# Side-chain replacements in a minibinder against an ArsR family regulator

The target was an ArsR family transcriptional regulator from Anaerolineae.

Target sequence: MTISKEEAKAISELMIAKRKEHVETAKAAQQLVKENNAIRRKLKKALKSGPHTIPQLAEETGMETVDVLWHIAAMEKYGAVIEVGMDEDEEYYTYSLAKGVKK

Starting binder sequence: SEELKKELEQILEELDGLEEALKELLEEGFEDPEERYLAELQIIIIVIAKEIIEEILEYDPLSDEEKKEFIKDAREQIQFVRSFIREVLRGR

This is the structural model for those sequences.
């Protein structure tokens, strides 16, 4: 459909403004992605030495246990981490990097 | 101007390539739903940018100053998307 130049200018200005709004949203989202990736890399680095409980991961990384639990649960859901046992004396599950997980 | 139109055509080709790369990443899947969300949002932003460029090339509705401002913003987005793709590929 052909439109006038004045209509095209108005449409262009509206699309430019809409795009700029989405760009700001994307910048905020990327910051969150970078923060999550940094945390998950710390957890993966700790798990390279072998299975850990959530409190052990929290101690080694300096993170709160609730934050560690959230990230480990997400990593397990998406296959980066698996539950491999339980330390009956500590009454906590142990987690390991999933076999075949690559960087 | 003719130089600005050539820059816009070049940006359009770059955005096409980035869109294809993001769609391939989406097909492979993401470990992090936040990464998936960002990838989908970047595709929306790219599609809008391509529509703006096509409007500019067809109707020439903007001044040269307005074209230069858009080109600057589009090039910044291209670098932003490339950084995101690089970060995702490094994690795989």
């Amino acid at each position: 459909m052909t439109i006038s130049k004045e209509e095209a200018k108005a449409i262009s200005e509206l699309m430019i403004a809409k795009r700029k709004e989405h760009v700001e949203t994307a910048k905020a989202a990327q910051q969150l992605v970078k923060e999550n990736n940094a945390i998950r890399r710390k957890l993966k680095k700790a798990l390279k030495s072998g299975p850990h409980t959530i409190p052990q991961l929290a101690e080694e990384t300096g993170m709160e246990t609730v934050d560690v639990l959230w990230h480990i649960a997400a990593m397990e859901k998406y296959g980066a981490v698996i539950e491999v046992g339980m330390d009956e004396d500590e009454e906590y599950y142990t987690y390991s990097l999933a076999k075949g997980v690559k960087k | 101007s003719e130089e600005l139109k050539k820059e816009l055509e070049q940006i359009l080709e770059e955005l096409d390539g980035l869109e294809e790369a993001l769609k391939e990443l989406l097909e492979e899947g993401f470990e992090d739903p936040e990464e998936r969300y960002l990838a989908e949002l970047q595709i929306i932003i790219i599609v809008i940018a391509k529509e703006i460029i096509e409007e500019i090339l067809e109707y020439d509705p903007l001044s040269d100053e307005e074209k230069k401002e858009f080109i600057k913003d589009a090039r910044e987005q291209i670098q932003f998307v490339r950084s995101f793709i690089r970060e995702v590929l490094r994690g795989r």

All structures and outcomes described here were predicted by computation, not measured in experiments.

## Step 1. I48E and E55I

The binder was altered by I48E and E55I, and its predicted grip on the target tightened. In binder helix 2, I48 had packed against target M15 and R19, whereas E48 lay against R19 and H22 and hydrogen-bonded to H22. I55 kept the contact with target M15 but lost A8. A polar partner for histidine and a nonpolar neighbor for methionine plausibly both helped. The pair was carried forward as the baseline.

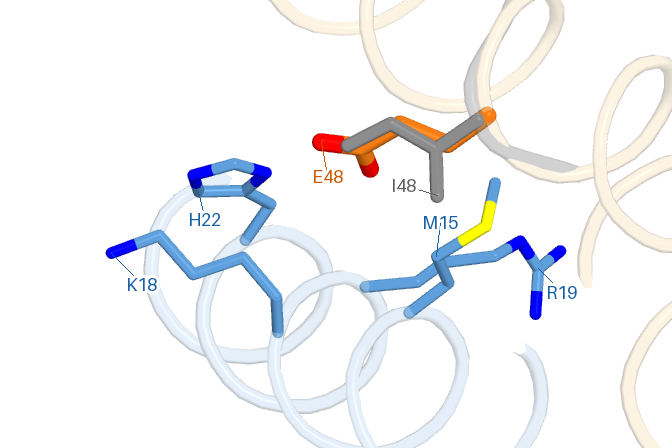
Binder I48E beside target M15, K18, R19 and H22, with the old side chain gray, the new one orange and target residues blue. Throughout, dashed lines are the polar contacts of just the one model drawn; the text goes by what most predictions agree on, which may be fewer bonds.

## Step 2. E34M, I55W and Y59K

The variant carrying E34M, I55W and Y59K behaved as a severely compromised binder in the prediction. Along helix 2, M34 lost target L32, W55 left target M15 for I3, and K59 only grazed target K5 and A8, where tyrosine had rested on I3 and A8. The loss of nonpolar packing probably outweighed a new salt bridge from binder E48 to target K18. The baseline was retained.

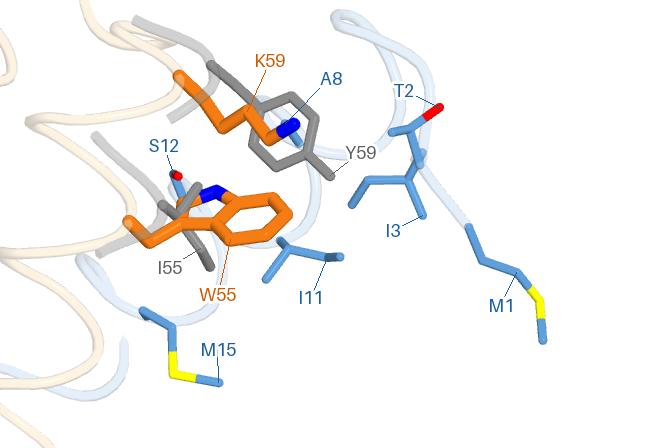
Binder I55W and Y59K near target I3, A8 and M15.

## Step 3. I45Y, E51Y and Y59M

The mutant with I45Y, E51Y and Y59M was classified as affinity-reducing in the prediction. Mid-helix, Y45 touched target H22 and A26 but gave up isoleucine's contacts with R19 and V23, and neighboring binder L41 lost target T25 and A26. Y51 gained packing on target M15, while M59 exchanged target I3 for M1. The bulkier ring at 45 may have fitted poorly, and none of the replacements was kept.

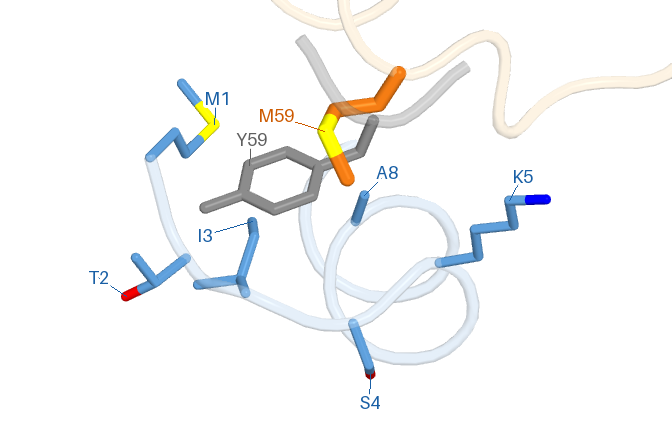
Binder Y59M near target M1, I3 and A8.

## Step 4. P61V and G91N

When P61V and G91N were modeled, the complex was strongly destabilized. In the loop after helix 2, P61 had rested on target A8 and K9; V61 met I11 and S12 instead. N91, near the binder's C-terminus, just reached target K44. The whole binder shifted, and its Y37 and L38 lost target A29 and A26, respectively. The contacts did not reveal what caused the shift, and the baseline stood.

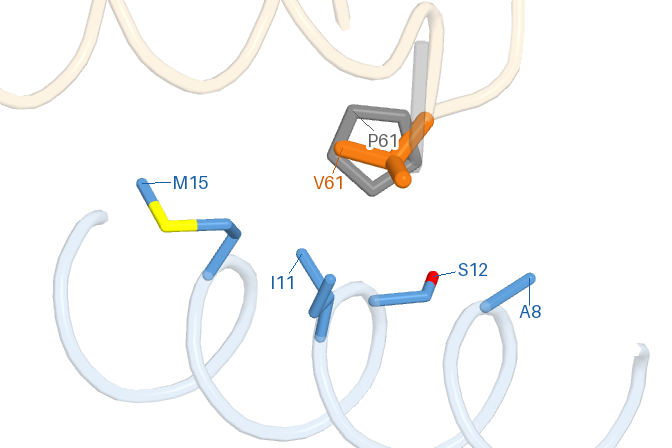
Binder P61V near target A8, I11 and S12, with the old binder superposed on the new pose.

## Step 5. E31F, E35I, I55L and Q77R

Incorporating E31F, E35I, I55L and Q77R was predicted to reduce affinity sharply. The binder again moved. F31 found no stable partner, I35 lost target V33, and L55 stayed on target M15. In helix 3, R77 forfeited glutamine's hydrogen bond to target R19. Repulsion between the two arginines was one possible cause, and the variant was dropped.

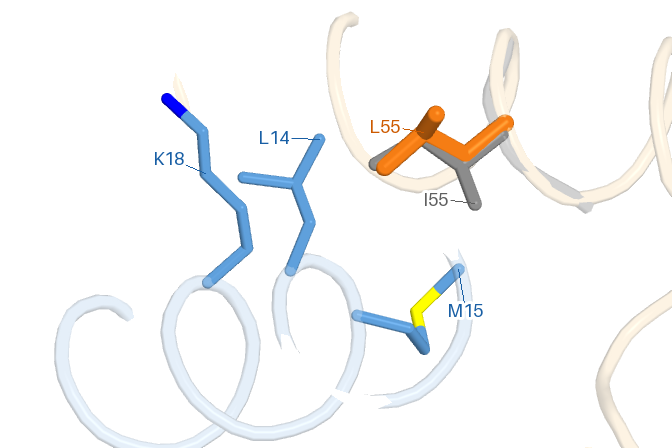
Binder I55L near target L14, M15 and K18, with the old binder superposed on the new pose.

## Step 6. E31L, E34D, A49G and E69D

When E31L, E34D, A49G and E69D were introduced, the predicted complex was tighter. At the start of helix 2, the shorter D34 remained against target L32 and added a hydrogen bond to N36. G49 made less contact with target R19 than alanine had, but the backbone of binder I45 now hydrogen-bonded to that arginine, perhaps because glycine left room. Binder E87 also bonded to target N37. L31 had no lasting contact, and D69 lost the salt bridge to target K20. The new hydrogen bonds may have outweighed that loss, and all four replacements entered the baseline.

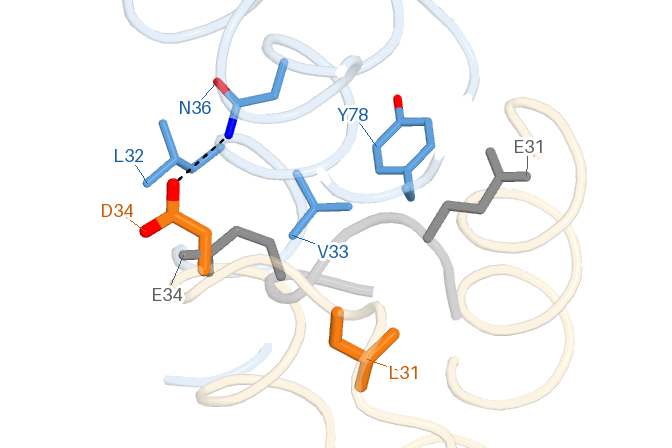
Binder E34D and E31L with target L32, V33, N36 and Y78.

## Step 7. Y59F and G91N

The binder was altered by Y59F and G91N, leaving its predicted grip essentially as it was. F59 covered target I3 and A8 just as tyrosine had, suggesting that the hydroxyl was dispensable. Position 91 traded a backbone hydrogen bond to target K44 for a hydrogen bond to N37. Neither replacement was adopted.

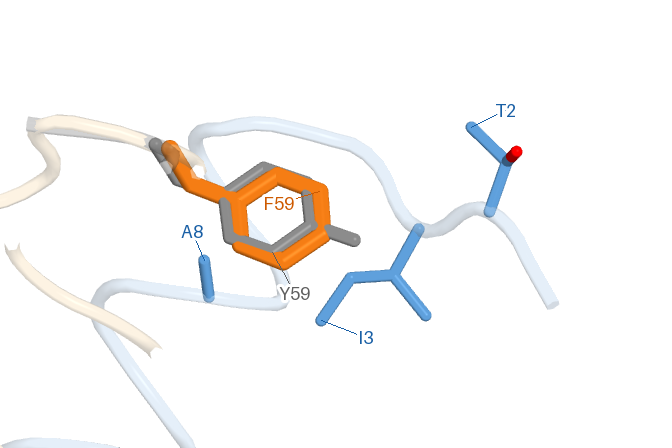
Binder Y59F beside target T2, I3 and A8.

## Step 8. Y59F and A74L

The variant with Y59F and A74L behaved much like the baseline in the prediction. The ring at 59 again lay on target I3 and A8. In helix 3, L74 only skimmed target R19, like the alanine before it, so its extra bulk added no packing there. The baseline was unchanged.

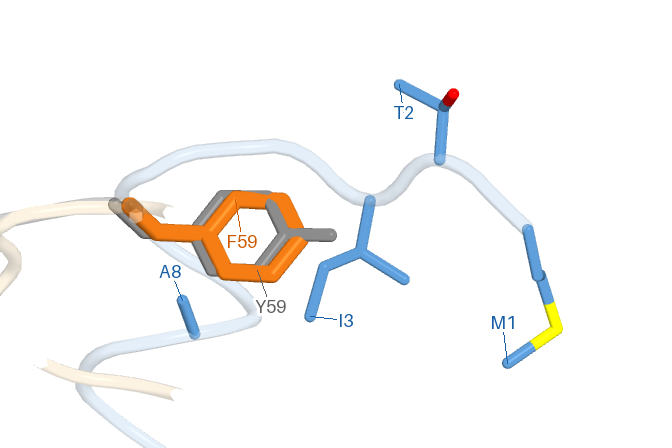
Binder Y59F beside target M1, I3 and A8.

## Step 9. L41S and I52Y

The L41S, I52Y mutant was predicted to be affinity-reducing. Both positions lay on the binding face of helix 2. The small, polar S41 lost leucine's packing against target H22, T25 and A26. Y52 retained target M15 but no longer reached I16 or R19. Either loss of buried surface could have accounted for the result, and the pair was discarded.

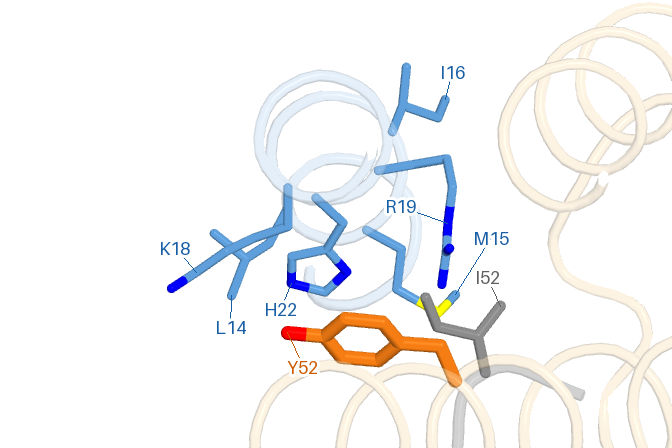
Binder I52Y near target M15, I16 and R19.

## Step 10. D34V, P61Y, F80Q and V88S

When D34V, P61Y, F80Q and V88S were modeled, the complex was largely unaffected. Y61 extended the loop's contacts to target K5 and S12, hydrogen-bonding to the serine. Conversely, V34 lost the bond to target N36, Q80 surrendered the ring's packing on target A26, K27 and Q30, and S88 lost a faint contact with target N37. Gains and losses may have canceled, and the baseline remained.

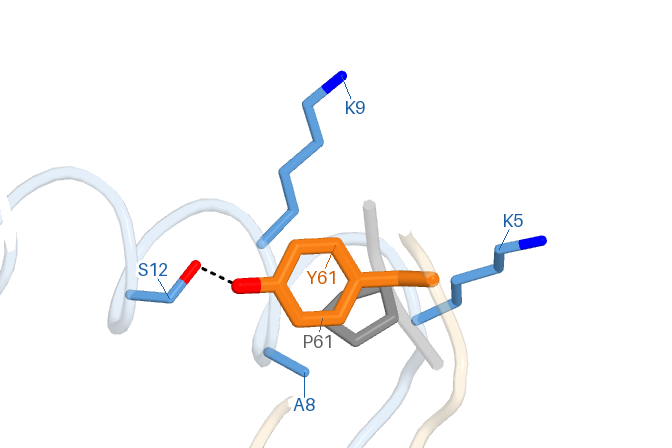
Binder P61Y with target K5, A8, K9 and S12.

## Step 11. D73N and R90H

Incorporating D73N and R90H was not predicted to alter affinity appreciably. In helix 3, position 73 stayed at the fringe of target R19 and K20. H90 removed a positive charge close to target R41 but made no contact of its own, and binder G91 lost its bond to target K44. Relieving that like-charge pairing brought no evident benefit, and neither replacement was kept.

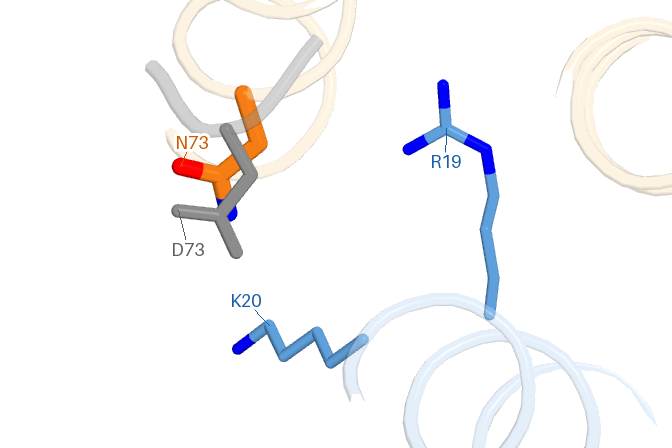
Binder D73N near target R19 and K20.

## Step 12. I45K, E48I and E51D

When I45K, E48I and E51D were introduced, the predicted complex was weaker. K45 kept its backbone bond to target R19 but lost H22 and V23, and it placed a positive side chain beside that arginine. I48 returned to target M15 at the cost of the H22 hydrogen bond. D51 packed against target M15, while binder I55 lost it. Poorer complementarity around target R19 and H22 was a likely explanation, and the baseline stood.

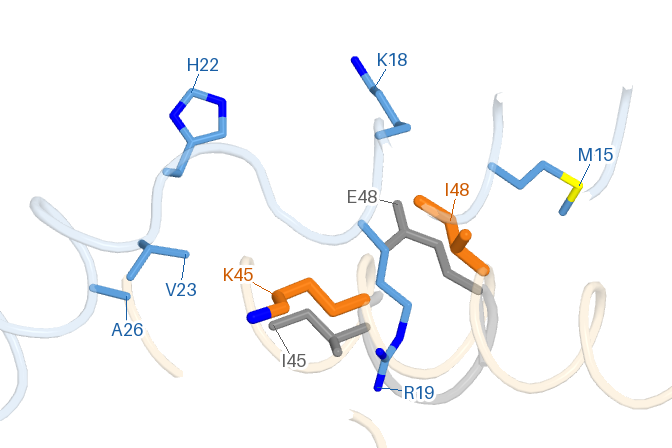
Binder I45K and E48I near target M15, R19, H22 and V23.

## Step 13. P61V and F80D

The binder was altered by P61V and F80D, and its predicted grip stayed about the same. Unlike in step 4, V61 remained on target A8 and K9, adding K5 and a backbone hydrogen bond to K9. Valine was therefore tolerated in this background. D80 replaced aromatic packing with a backbone bond to target Q30, and binder F84 gained target V33, perhaps in compensation. The variant was not carried forward.

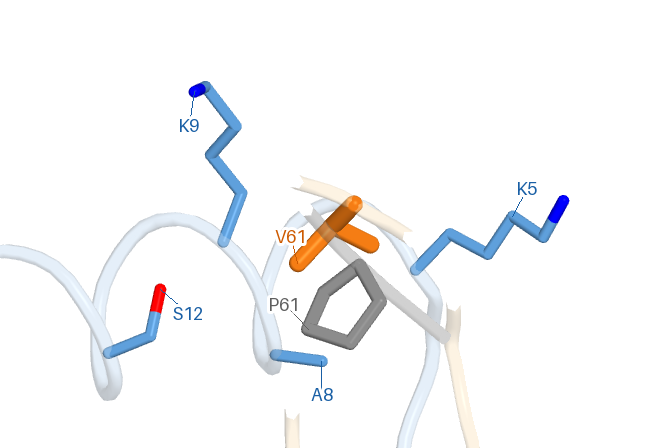
Binder P61V with target K5, A8, K9 and S12.

## Step 14. E14A, Q77T, F80N and G91N

The variant bearing E14A, Q77T, F80N and G91N behaved as the baseline's near equivalent in the prediction. Position 14, in helix 1, stayed clear of the target. T77 hydrogen-bonded to target R19, which Q77 only brushed in this baseline, and N91 again bonded to target N37. N80 had little contact left, further suggesting that the ring at 80 was not essential. The baseline was retained.

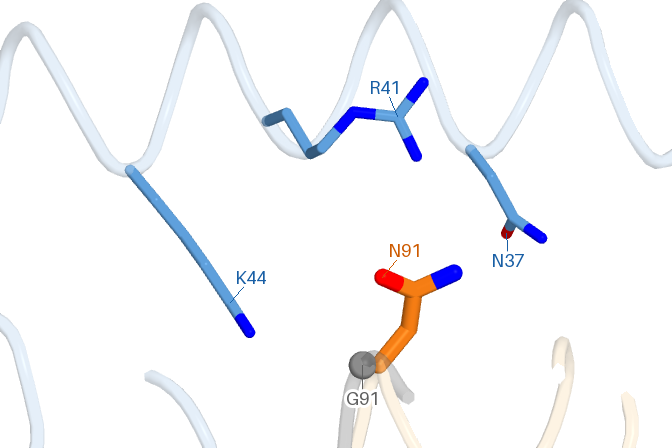
Binder G91N near target N37, R41 and K44.

## Step 15. F30L, I52F and F70L

The mutant combining F30L, I52F and F70L was classed as affinity-reducing in the prediction. L30, in the loop before helix 2, largely withdrew from target Y78. F52 kept target M15 and I16 but exchanged R19 for S12, and L70 in helix 3 lost target I16 and R19. Binder I45 and E48 also lost that arginine, so disrupted packing around it may have been responsible. The set was rejected.

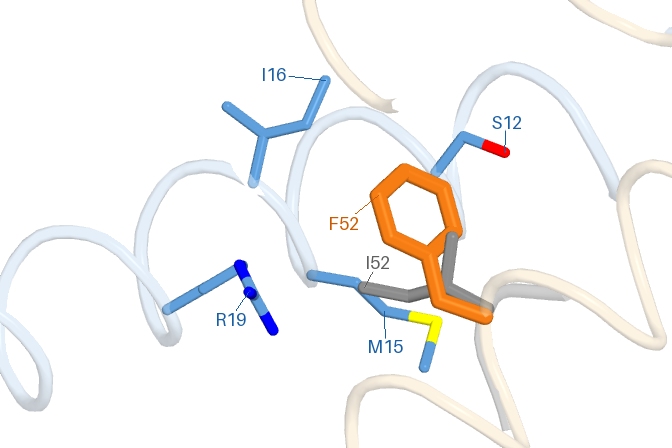
Binder I52F with target S12, M15, I16 and R19.

## Step 16. I45R, I52M and S83N

When I45R, I52M and S83N were modeled, the complex was greatly destabilized. R45 packed against target H22, V23 and A26 but brought its charge close to R19. M52, like the other substitutes at that position, lost target R19, while N83 remained marginal to target Q30. Repulsion and lost packing probably outweighed a new salt bridge from binder D73 to target R19. The baseline was kept.

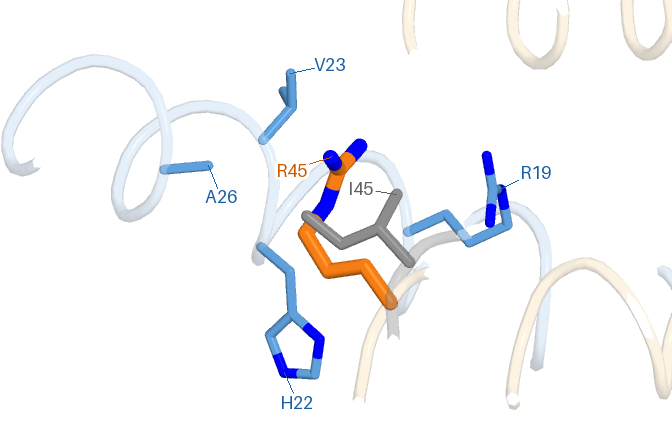
Binder I45R near target R19, H22, V23 and A26.

## Step 17. F30L and L38F

Incorporating F30L and L38F was predicted to leave affinity about the same. In helix 2, F38 covered target A26, A29 and Q30 as leucine had, so this alanine-rich patch seemed to accept either hydrophobic shape. L30 again drew back from target Y78, which pointed toward positions 52 and 70 as the likelier causes in step 15. Neither replacement was adopted.

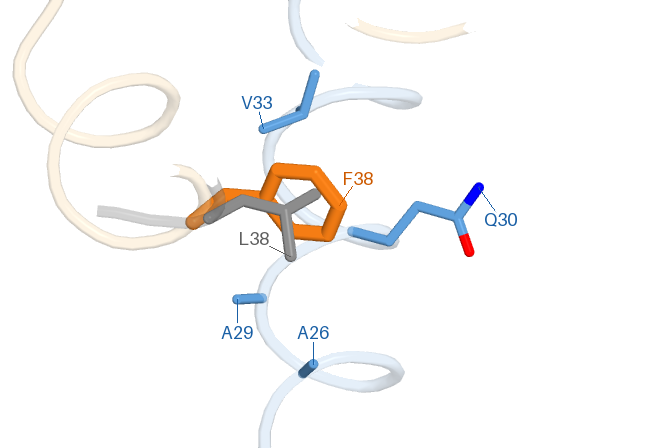
Binder L38F against target A26, A29, Q30 and V33.

## Step 18. D32S, Q42W and S63D

When D32S, Q42W and S63D were introduced, the predicted complex was tighter. In helix 2, Q42 had made no lasting contact, whereas W42 packed against target A26 and hydrogen-bonded to Q30, as an indole's broad ring and NH allow. Loop residue S32 gave up aspartate's salt bridge to target R40 and settled against Y78, as did binder P33, while binder D34 took over the bridge. D63 remained off the interface. The added contacts probably helped, although no replacement was tested alone. All three joined the baseline.

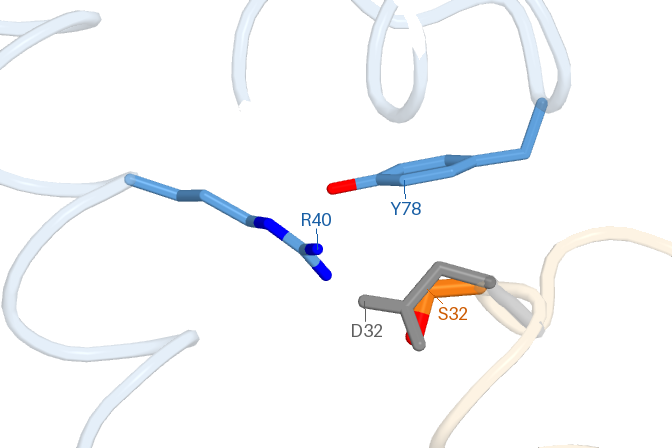
Binder D32S near target R40 and Y78, with the old binder superposed on the new pose.

## Step 19. I45L, E48S and P61V

The binder was altered by I45L, E48S and P61V, and its predicted grip loosened drastically. It could not be placed reliably on the target, so the new contacts were unknown. I45 had packed against target R19, H22 and V23, and E48 had hydrogen-bonded to H22. Since V61 was tolerated in step 13, changing this central pair was the likelier cause, though step 4 left some doubt. The baseline was retained.

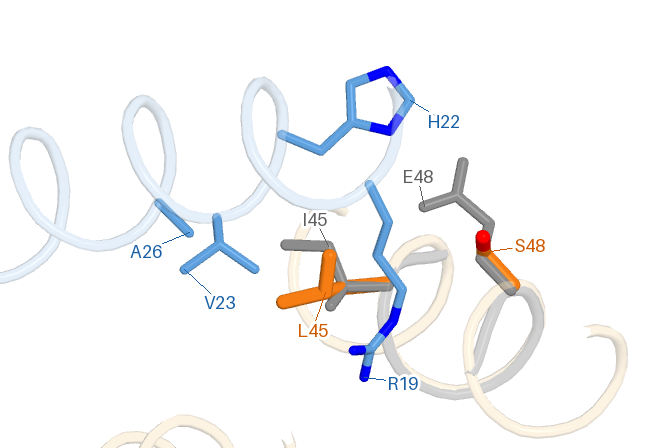
Binder I45L and E48S near target R19, H22, V23 and A26, with the variant superposed on the earlier design's pose.

## Final design

The best design came from step 18 and carried E31L, D32S, E34D, Q42W, I48E, A49G, E55I, S63D and E69D. It was predicted to bind far better than the starting binder, with a confidently modeled interface.

Final binder sequence: SEELKKELEQILEELDGLEEALKELLEEGFLSPDERYLAELWIIIIVEGKEIIEIILEYDPLDDEEKKDFIKDAREQIQFVRSFIREVLRGR

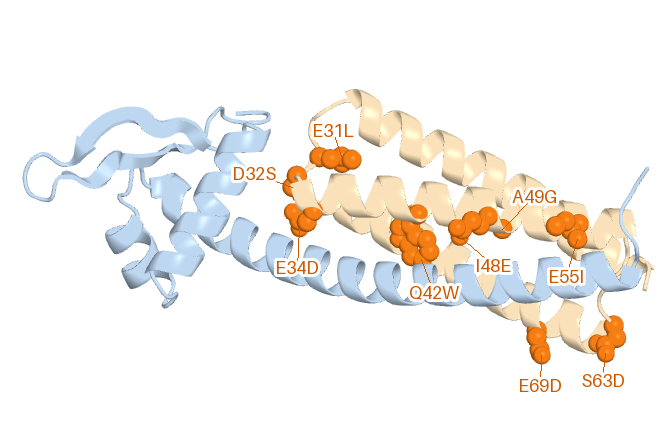
The final complex, with the target pale blue, the binder pale orange and side chains differing from the start as orange spheres.

## What the predictions favored

The predictions favored a largely hydrophobic face of binder helix 2 laid along the target helix from M15 to V33. Isoleucine was preferred at binder 45, against target R19, H22 and V23, and at 52, against target M15, I16 and R19. Every variant that changed either position fared worse, although each carried other replacements too. The favored face also had I55 on target M15, L41 on target T25 and A26, W42 on target A26 and Q30, leucine or phenylalanine at 38, and an aromatic ring at 59 over target I3 and A8.

Short-range polar contacts complemented this packing: binder E48 with target H22, and binder D34 with target N36 and R40. Helix 3 supplied salt bridges from E66, E76 and E87 to target K9, K27 and R41, respectively, but tolerated changes at 73, 74, 80 and 90. The predictions argued against positive side chains near target R19, against larger residues at binder 45 and 52, and against small or charged substitutes for the hydrophobic residues at 41 and 59.